Researcher: The target is a Streptomyces pyridoxamine 5'-phosphate oxidase, possibly just one domain of it, and the binder is a 90-residue minibinder.

Target sequence: MSQEDRFHELDRQECLRLLAKVPVGRVVYTRQALPAVLPVNFCLDTDDSVLLRTSSGSELVRAIDGVVVAFEADEFDVETRSGWSVVVTGRATVVTDAAECERLSQVGPTSWMPLRNAVFVRIESEMVTGRDLR

Starting binder: MSFRSYVEALRAIADEALDDLIEMLKALEDEEDREEVKELIREFVKLLRELKELAEKPDTPENRRRVEEIQREMIEIYEEVYEIYEEYVN

Backbone model:
């Protein structure tokens, strides 16, 4: 049995369902002409976009606002040697609409630390790809 | 989620909170308040250092409990500093 037979491509709906099961992923972006990877707490909004909470003055915000980025999340079970990975590719934007900011303050990603200057960043799910290993 | 990824994500978020704590310290004028906040920030930095070390340790219930304890202590420190700072802005 080839290694390829163990990997199966996932459709968009399955990818989004798997993303909803984990609270942490990684933003992949360009910082000073080099690739950067930052672990972040996230959730999905009702439109299936990825939502992050970070500081308004952060290097992350300056690097990704208005820019297409990748977001990756995965889960692997060592005992069953099975798992999945999902990549979302889309434009990241800082949420500035007051009604949206208020809504996200109540239902968005769980805050792991208080931040006075917190903002939300949305990554549109323009392209969603994923694989599982069985 | 891997233990290392979890701890590294928490540390990155806590680094943002540390920057915020330092900005709050800059706004304080009273010497006793500044000294108290400096002590709290030193404790916060020690907790960040411990998180970095824990990221290298095996995923055990004991290590996960310690990470949760550190997070609570960091939140308590942040809230203590904010209470002192709030007196200056109200």
């Amino acid at each position: 049995m080839s290694q390829e037979d163990r990997f199966h491509e996932l459709d968009r709906q399955e990818c989004l369902r798997l993303l909803a099961k984990v609270p942490v992923g990684r933003v992949v972006y360009t910082r000073q002409a080099l690739p950067a990877v930052l672990p972040v707490n996230f959730c999905l909004d009702t439109d299936d976009s990825v939502l992050l909470r970070t500081s308004s003055g952060s290097e992350l915000v300056r690097a990704i606002d208005g820019v297409v980025v990748a977001f990756e999340a995965d889960e692997f079970d060592v005992e069953t040697r099975s798992g999945w990975s999902v990549v979302v590719t889309g434009r990241a934007t800082v949420v500035t609409d007051a009604a949206e900011c208020e809504r996200l303050s109540q239902v968005g990603p769980t805050s792991w630390m208080p931040l006075r200057n917190a903002v939300f960043v949305r990554i549109e799910s323009e392209m969603v790809t994923g694989r599982d290993l069985r | 989620m891997s233990f290392r990824s979890y701890v590294e994500a928490l540390r990155a978020i806590a680094d943002e909170a540390l920057d915020d704590l330092i900005e709050m310290l800059k706004a304080l004028e009273d010497e006793e308040d500044r000294e108290e906040v400096k002590e709290l920030i030193r404790e916060f930095v020690k907790l960040l250092r411990e998180l970095k070390e824990l990221a290298e340790k095996p995923d055990t219930p004991e290590n996960r409990r310690r990470v949760e304890e550190i997070q609570r202590e960091m939140i308590e420190i942040y809230e203590e500093v904010y209470e002192i700072y709030e007196e200056y802005v109200n």

What does the site look like?

Modeller: The target offers strand residues, including Val24, Arg26, Pro39, Asn41, Thr54 and Ser55, and a loop running from Ser111 to Asn117. The binder meets them mainly with its first and third helices. All structures and binding effects here are computed estimates, untested by experiment.

Researcher: Each step mutates the incumbent, the best design so far, and is compared with it. What does F44L+Y78L do?

Modeller: It is predicted to be damaging. The binder's Phe44 rests against target Met113, while its Tyr78 covers Pro114 and hydrogen-bonds to the Arg116 backbone. Leucines may fill that space less well than rings, but the mutant has no reliable docking to inspect. The starting design stays.

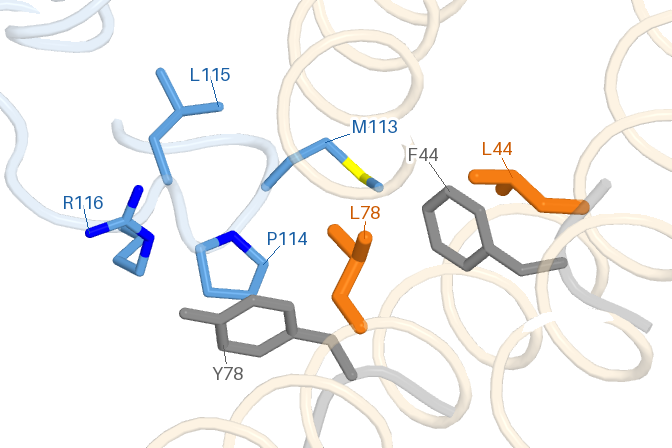
F44L+Y78L near target Met113, Pro114 and Arg116, with old side chains gray, new ones orange and target residues blue. Dashes in these pictures mark polar contacts in a single prediction; a bond that most other predictions lack is treated as absent in the text.

Researcher: How about I13Y+E16H, on the first helix?

Modeller: The prediction is again damaging, with no trustworthy placement. Binder Ile13 lies against the target's Trp112 and Met113, and Glu16 hydrogen-bonds to Thr54 and the Ser55 backbone. Tyrosine may crowd the loop, or histidine may miss those bonds. Neither is kept.

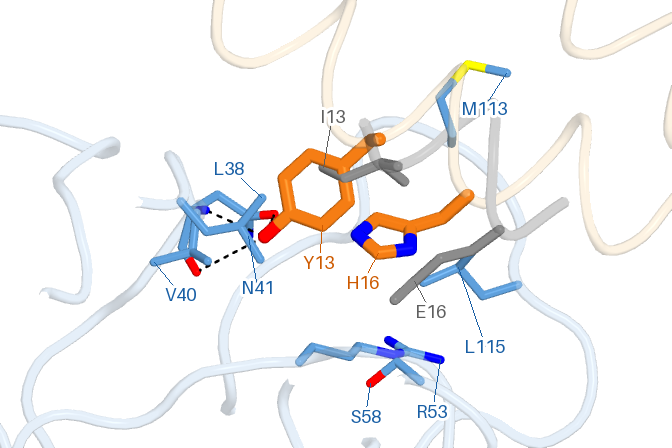
I13Y+E16H with target Val40, Asn41, Arg53 and Met113.

Researcher: And I75M+Y85E, on the third?

Modeller: That pair is also predicted to be damaging and is dropped. Binder Ile75 touches the target's Met113 and Pro114, and Tyr85 lies along Arg116 and hydrogen-bonds to it. Glutamate could suit arginine in principle, but the docking is too uncertain to show what either replacement does.

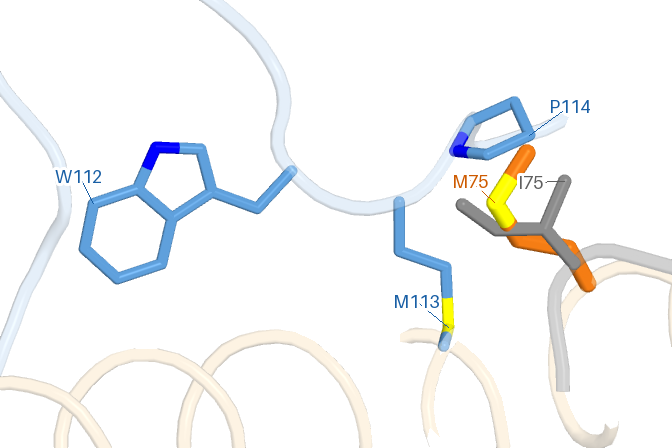
I75M beside target Trp112, Met113 and Pro114.

Researcher: What happens with S5L+D20E?

Modeller: This step is predicted to be strongly advantageous and gives a new incumbent. Binder position 5 trades a hydrogen bond to target Arg26 for nonpolar contact with Val24, Arg26 and Pro39. At position 20, aspartate engages only Arg116, including through a salt bridge. The longer glutamate gives up that bridge but hydrogen-bonds to Ser55 and the backbones of Arg116 and Asn117, and touches Leu115. The first helix also gains contact with target Leu38, Pro39 and Val40, although Ile13 leaves Trp112. Better seating of this helix is a plausible cause, and the credit belongs to the pair.

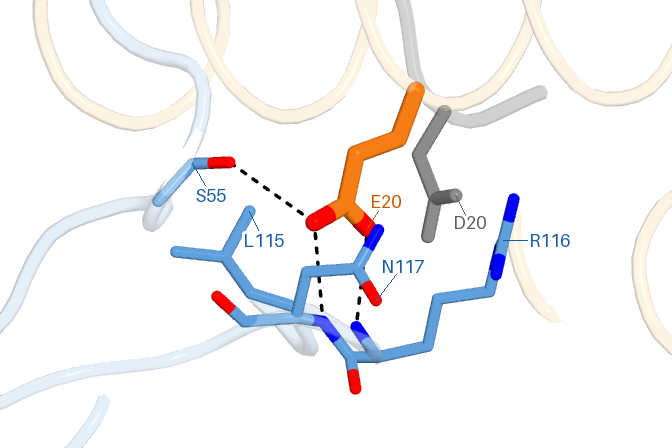
D20E among target Ser55, Leu115, Arg116 and Asn117.

Researcher: Starting from that design, what about A9T+E32G+Y82D?

Modeller: The trio is predicted to be advantageous, and all three carry forward. Binder Thr9 meets the same target residues as alanine, namely Val24, Pro39, Val40 and Trp112, perhaps more snugly. Asp82 replaces a ring's contact with Arg116 by a salt bridge, which suits that positive charge. Position 32 has no lasting target contact either way. Binder Ile13 regains Trp112, while Leu5 now keeps only Val24. The individual contributions cannot be separated.

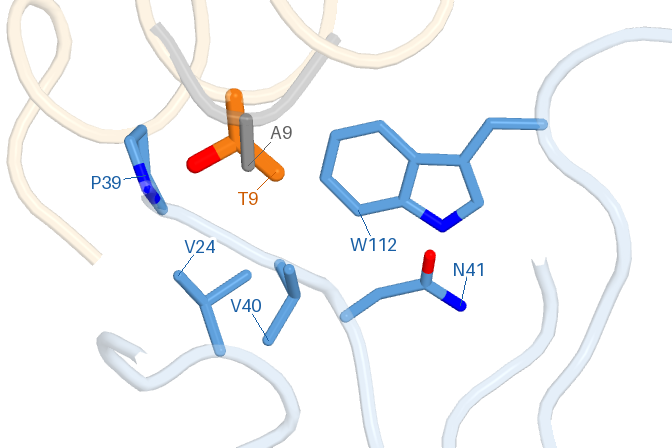
A9T with target Val24, Pro39, Val40 and Trp112.

Researcher: Where does M1Y+I75L lead?

Modeller: To a severely damaging prediction, so the incumbent holds. Binder Tyr1 keeps methionine's contact with target Val24, adds Pro23 and makes a backbone hydrogen bond to the target's Glu75. However, the binder's Leu75 retains Pro114 while losing Met113, and its Tyr78 slips off Pro114. Looser packing around the loop may outweigh the additions at the chain's tip.

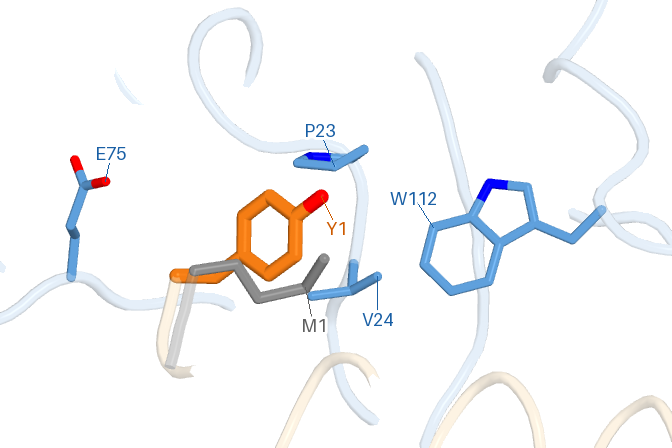
M1Y near target Pro23, Val24, Glu75 and Trp112.

Researcher: What is the effect of E8L+E20D?

Modeller: It is predicted to be damaging, and Glu8 and Glu20 stay. Binder Glu8 only grazes target Pro39, and leucine finds no stable partner. Asp20 still hydrogen-bonds to Ser55 and the Arg116 backbone, but loses the bonds to Asn117 and glutamate's close packing. The charge is the same, which suggests that reach matters here.

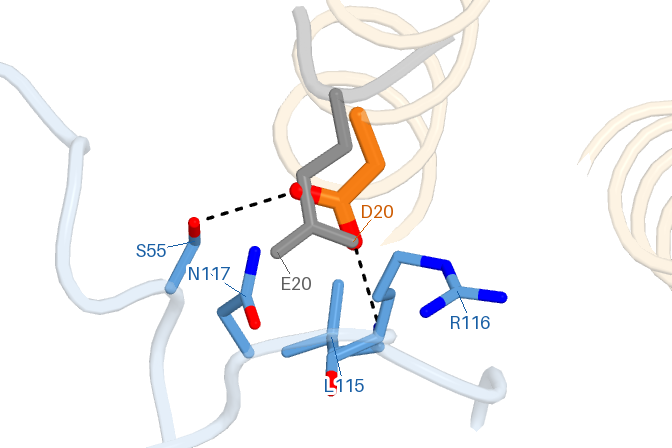
E20D beside target Ser55, Leu115, Arg116 and Asn117.

Researcher: Suppose the step is L5A+M24K+I75L.

Modeller: Heavily damaging is the prediction, with no dependable docking, and the incumbent is unchanged. Binder Ala5 has less surface to offer target Val24. Lys24 puts a positive charge where methionine brushes Arg116, and Leu75 alters the branching next to Met113 and Pro114. Any of these could contribute.

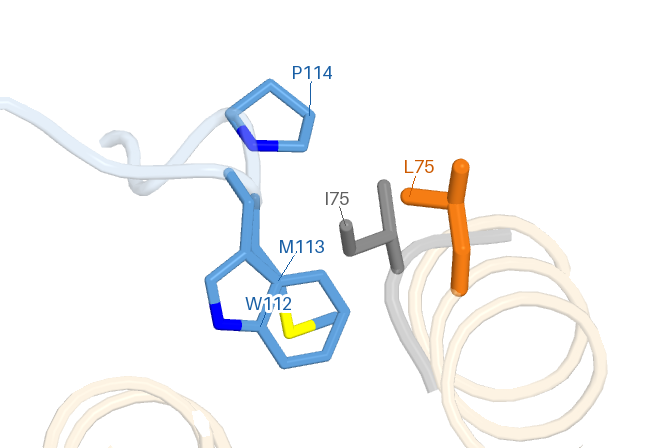
I75L next to target Trp112, Met113 and Pro114.

Researcher: How does F44Y+D82E fare?

Modeller: It is predicted to be tolerated, about level with the incumbent, which stays. Binder Tyr44 still rests against target Met113, and Glu82 still forms the salt bridge with Arg116. Binder Leu10 gains Met113 as Tyr78 loses Leu115. Keeping a ring at one position and an acid at the other seems to preserve their roles.

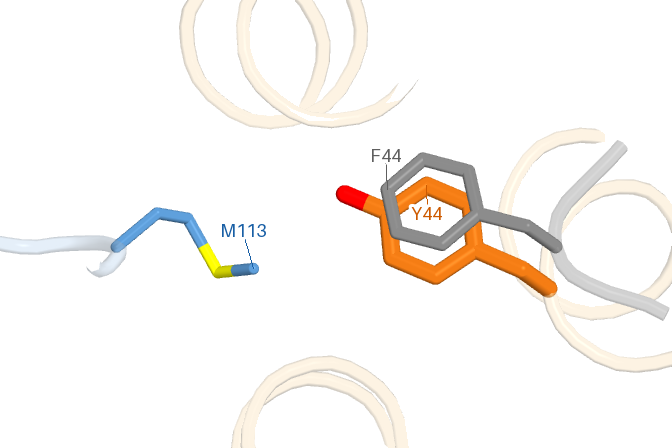
F44Y beside target Met113.

Researcher: And E8K+A17Q?

Modeller: These mutations are predicted to be very damaging and are set aside. Binder Lys8 has no consistent partner. Ala17 only skims target Met113, Pro114 and Leu115, whereas glutamine presses against Met113 and hydrogen-bonds to the Pro114 backbone. Other contacts appear too, but binder Glu20 loses Leu115 and Phe44 loses Met113. The larger residue may disturb its neighbours, though the charge reversal could also matter.

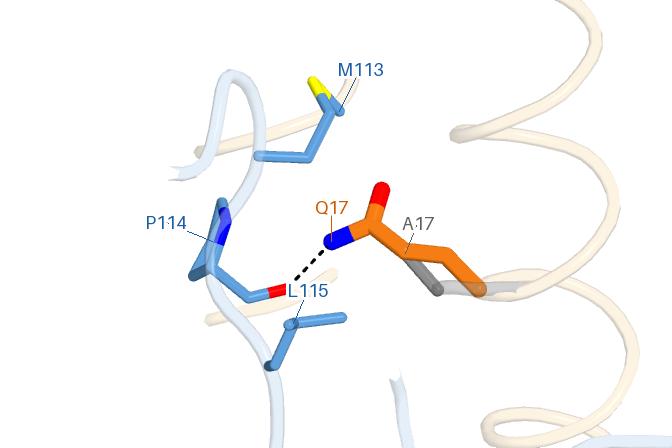
A17Q with target Met113, Pro114 and Leu115.

Researcher: What comes of L5A+E8L+L10I?

Modeller: A severely damaging result is predicted, so none carries forward. Binder Ala5 loses leucine's hold on target Val24, Leu8 makes no lasting contact, and Ile10 touches Trp112 as leucine does. The missing Val24 contact is the clearest change and fits the earlier step containing L5A, though neither isolates it.

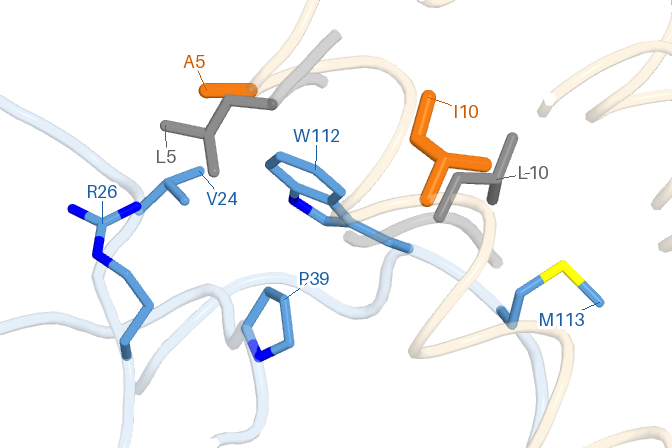
L5A+L10I near target Val24, Pro39, Trp112 and Met113.

Researcher: What about two arginines, L10R+E20R?

Modeller: They are predicted to be highly damaging, leaving no credible bound arrangement, and are discarded. Binder Leu10 gives target Trp112 a nonpolar partner, and Glu20 accepts hydrogen bonds from Ser55 and the loop backbone. Arginine is a donor, and at position 20 it would also bring positive charge close to Arg116.

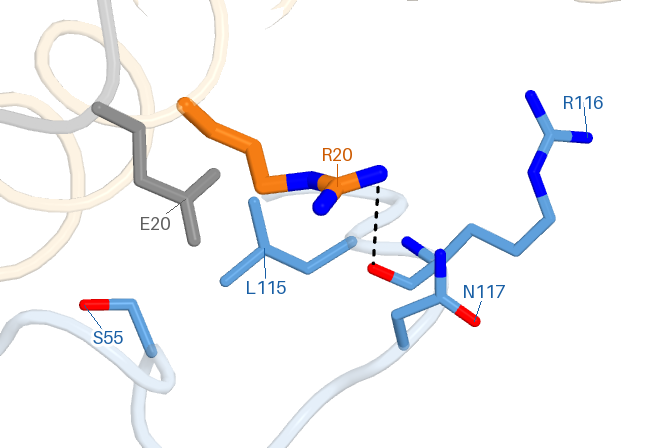
E20R among target Ser55, Leu115, Arg116 and Asn117.

Researcher: And if E20R comes with a different partner, as M1E+E20R?

Modeller: The prediction is again highly damaging, the docking again unreliable, and the incumbent remains. The shared Arg20 is the natural suspect. Still, binder Glu1 puts a charge where methionine touches the target's nonpolar Val24, so it may add its own cost.

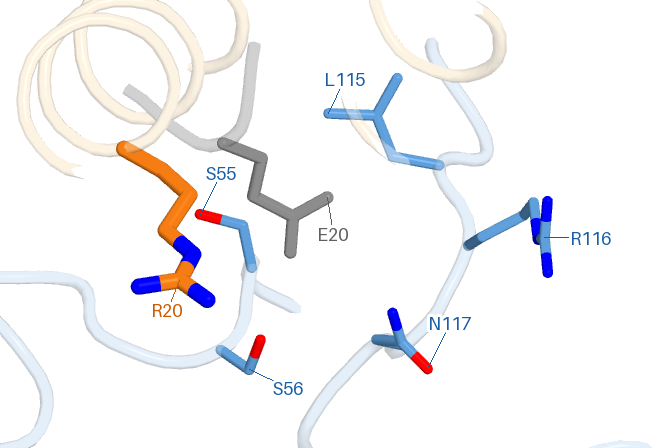
E20R with target Ser55, Ser56, Arg116 and Asn117.

Researcher: How does Y6M+T9F compare?

Modeller: It is predicted to be strongly damaging and is not adopted. Binder Met6 keeps tyrosine's contact with target Trp112, and Phe9 adds Asn41 to threonine's partners. Further along, binder Ala17 gains Met113, but Leu10 loses Trp112 and Glu20 no longer lies snugly against Ser55 and Leu115. The bulky ring may shift the helix, and losing the ring at position 6 may also count.

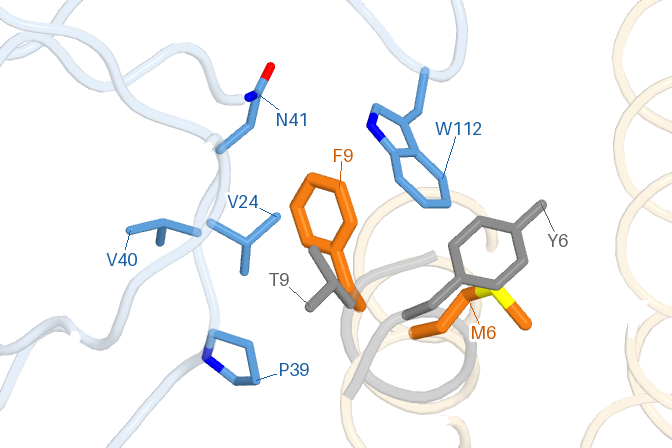
Y6M+T9F around target Val24, Pro39, Asn41 and Trp112.

Researcher: What do the amides in E20N+Y85Q do?

Modeller: Their predicted effect is damaging, so both are left behind. Like aspartate, binder Asn20 bonds to target Ser55 and the Arg116 backbone but misses Asn117, again suggesting too short a reach. Gln85 only brushes Arg116, which tyrosine lies against, and the salt bridge from binder Glu86 to that arginine disappears.

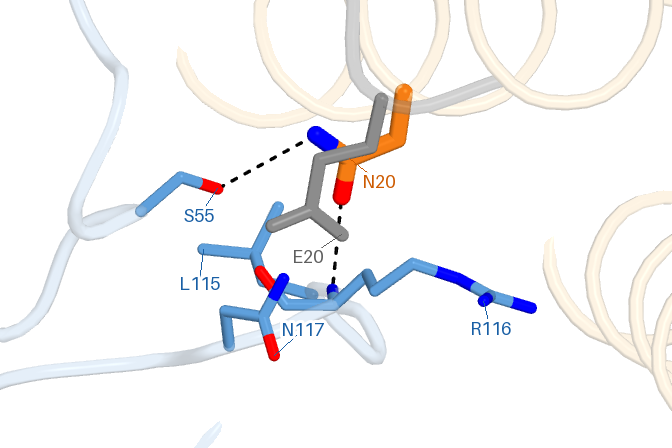
E20N beside target Ser55, Leu115, Arg116 and Asn117.

Researcher: What about I13N+Y78F?

Modeller: This pair is predicted to be advantageous and joins the incumbent. Binder Asn13 keeps isoleucine's contact with target Met113 and exchanges packing against Trp112 for hydrogen bonds to its backbone and to Asn41. A compact amide seems to satisfy polar groups that isoleucine cannot. Phe78 loses the hydroxyl's bond to the Arg116 backbone, but its ring lies against Pro114, Leu115 and Arg116. Binder Leu10 and Ala17 also settle against Met113. Either mutation, or both, could account for the gain.

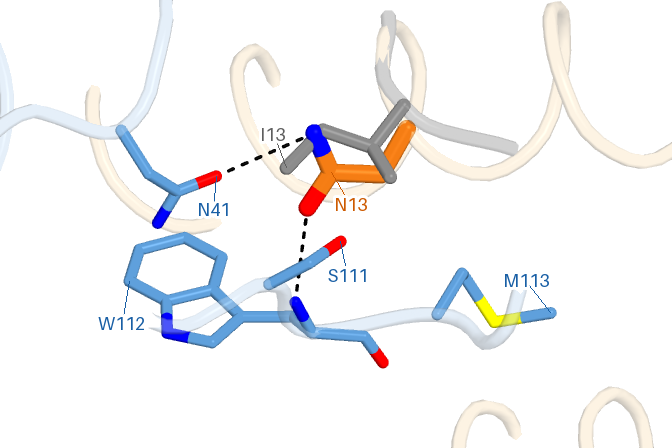
I13N with target Asn41, Ser111, Trp112 and Met113.

Researcher: And E8D+A17Y on that background?

Modeller: It is predicted to be severely damaging, and the incumbent stands. Binder Asp8 grazes target Pro39 just as glutamate does. Tyr17 extends alanine's Met113 contact to Pro114 and Leu115 and hydrogen-bonds to the Pro114 backbone, while binder Phe78 loses Leu115. The contacts alone do not explain so large a drop, but crowding would fit both this and Gln17.

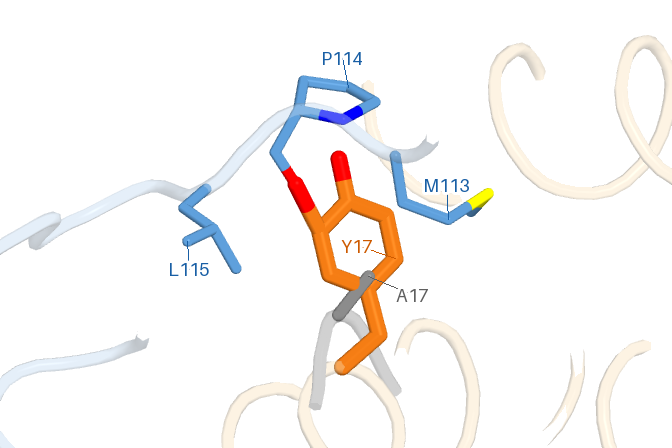
A17Y against target Met113, Pro114 and Leu115.

Researcher: Which design is best overall?

Modeller: The one carrying S5L+A9T+I13N+D20E+E32G+Y78F+Y82D. It is predicted to be strongly advantageous relative to the start, and its interface is modelled with confidence.

Final binder: MSFRLYVETLRANADEALDELIEMLKALEDEGDREEVKELIREFVKLLRELKELAEKPDTPENRRRVEEIQREMIEIFEEVDEIYEEYVN

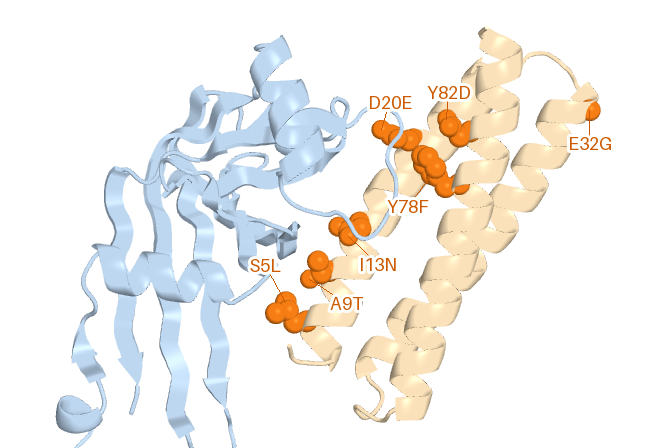
The whole final complex, with the target pale blue, the binder pale orange and side chains that differ from the start as orange spheres.

Researcher: So what does this target want from a binder?

Modeller: Bearing in mind that the mutations come in groups, the predictions favor nonpolar cover for the target's Val24 and its Trp112 to Pro114 stretch. The binder supplies this through Met1, Leu5, Tyr6, Leu10, Met74 and Ile75, with aromatic rings at 44 and 78. They favor small residues at binder positions 9 and 17, where the first helix runs close to the target.

Among polar contacts, they favor binder Asn13 for target Asn41 and the Trp112 backbone, with Gln71 also bonding to that backbone and Glu16 to Thr54. Binder Glu20 has the length to link Ser55 with the Arg116 and Asn117 backbones. Around Arg116, they favor an acid at binder position 82, alongside Tyr85 and Glu86.

They disfavor designs with bulk at binder positions 9, 13 or 17, alanine at 5, leucine at 75 or 78, or a shorter or positive side chain at 20. Extra contacts from a larger residue can come at the expense of its neighbours' fit.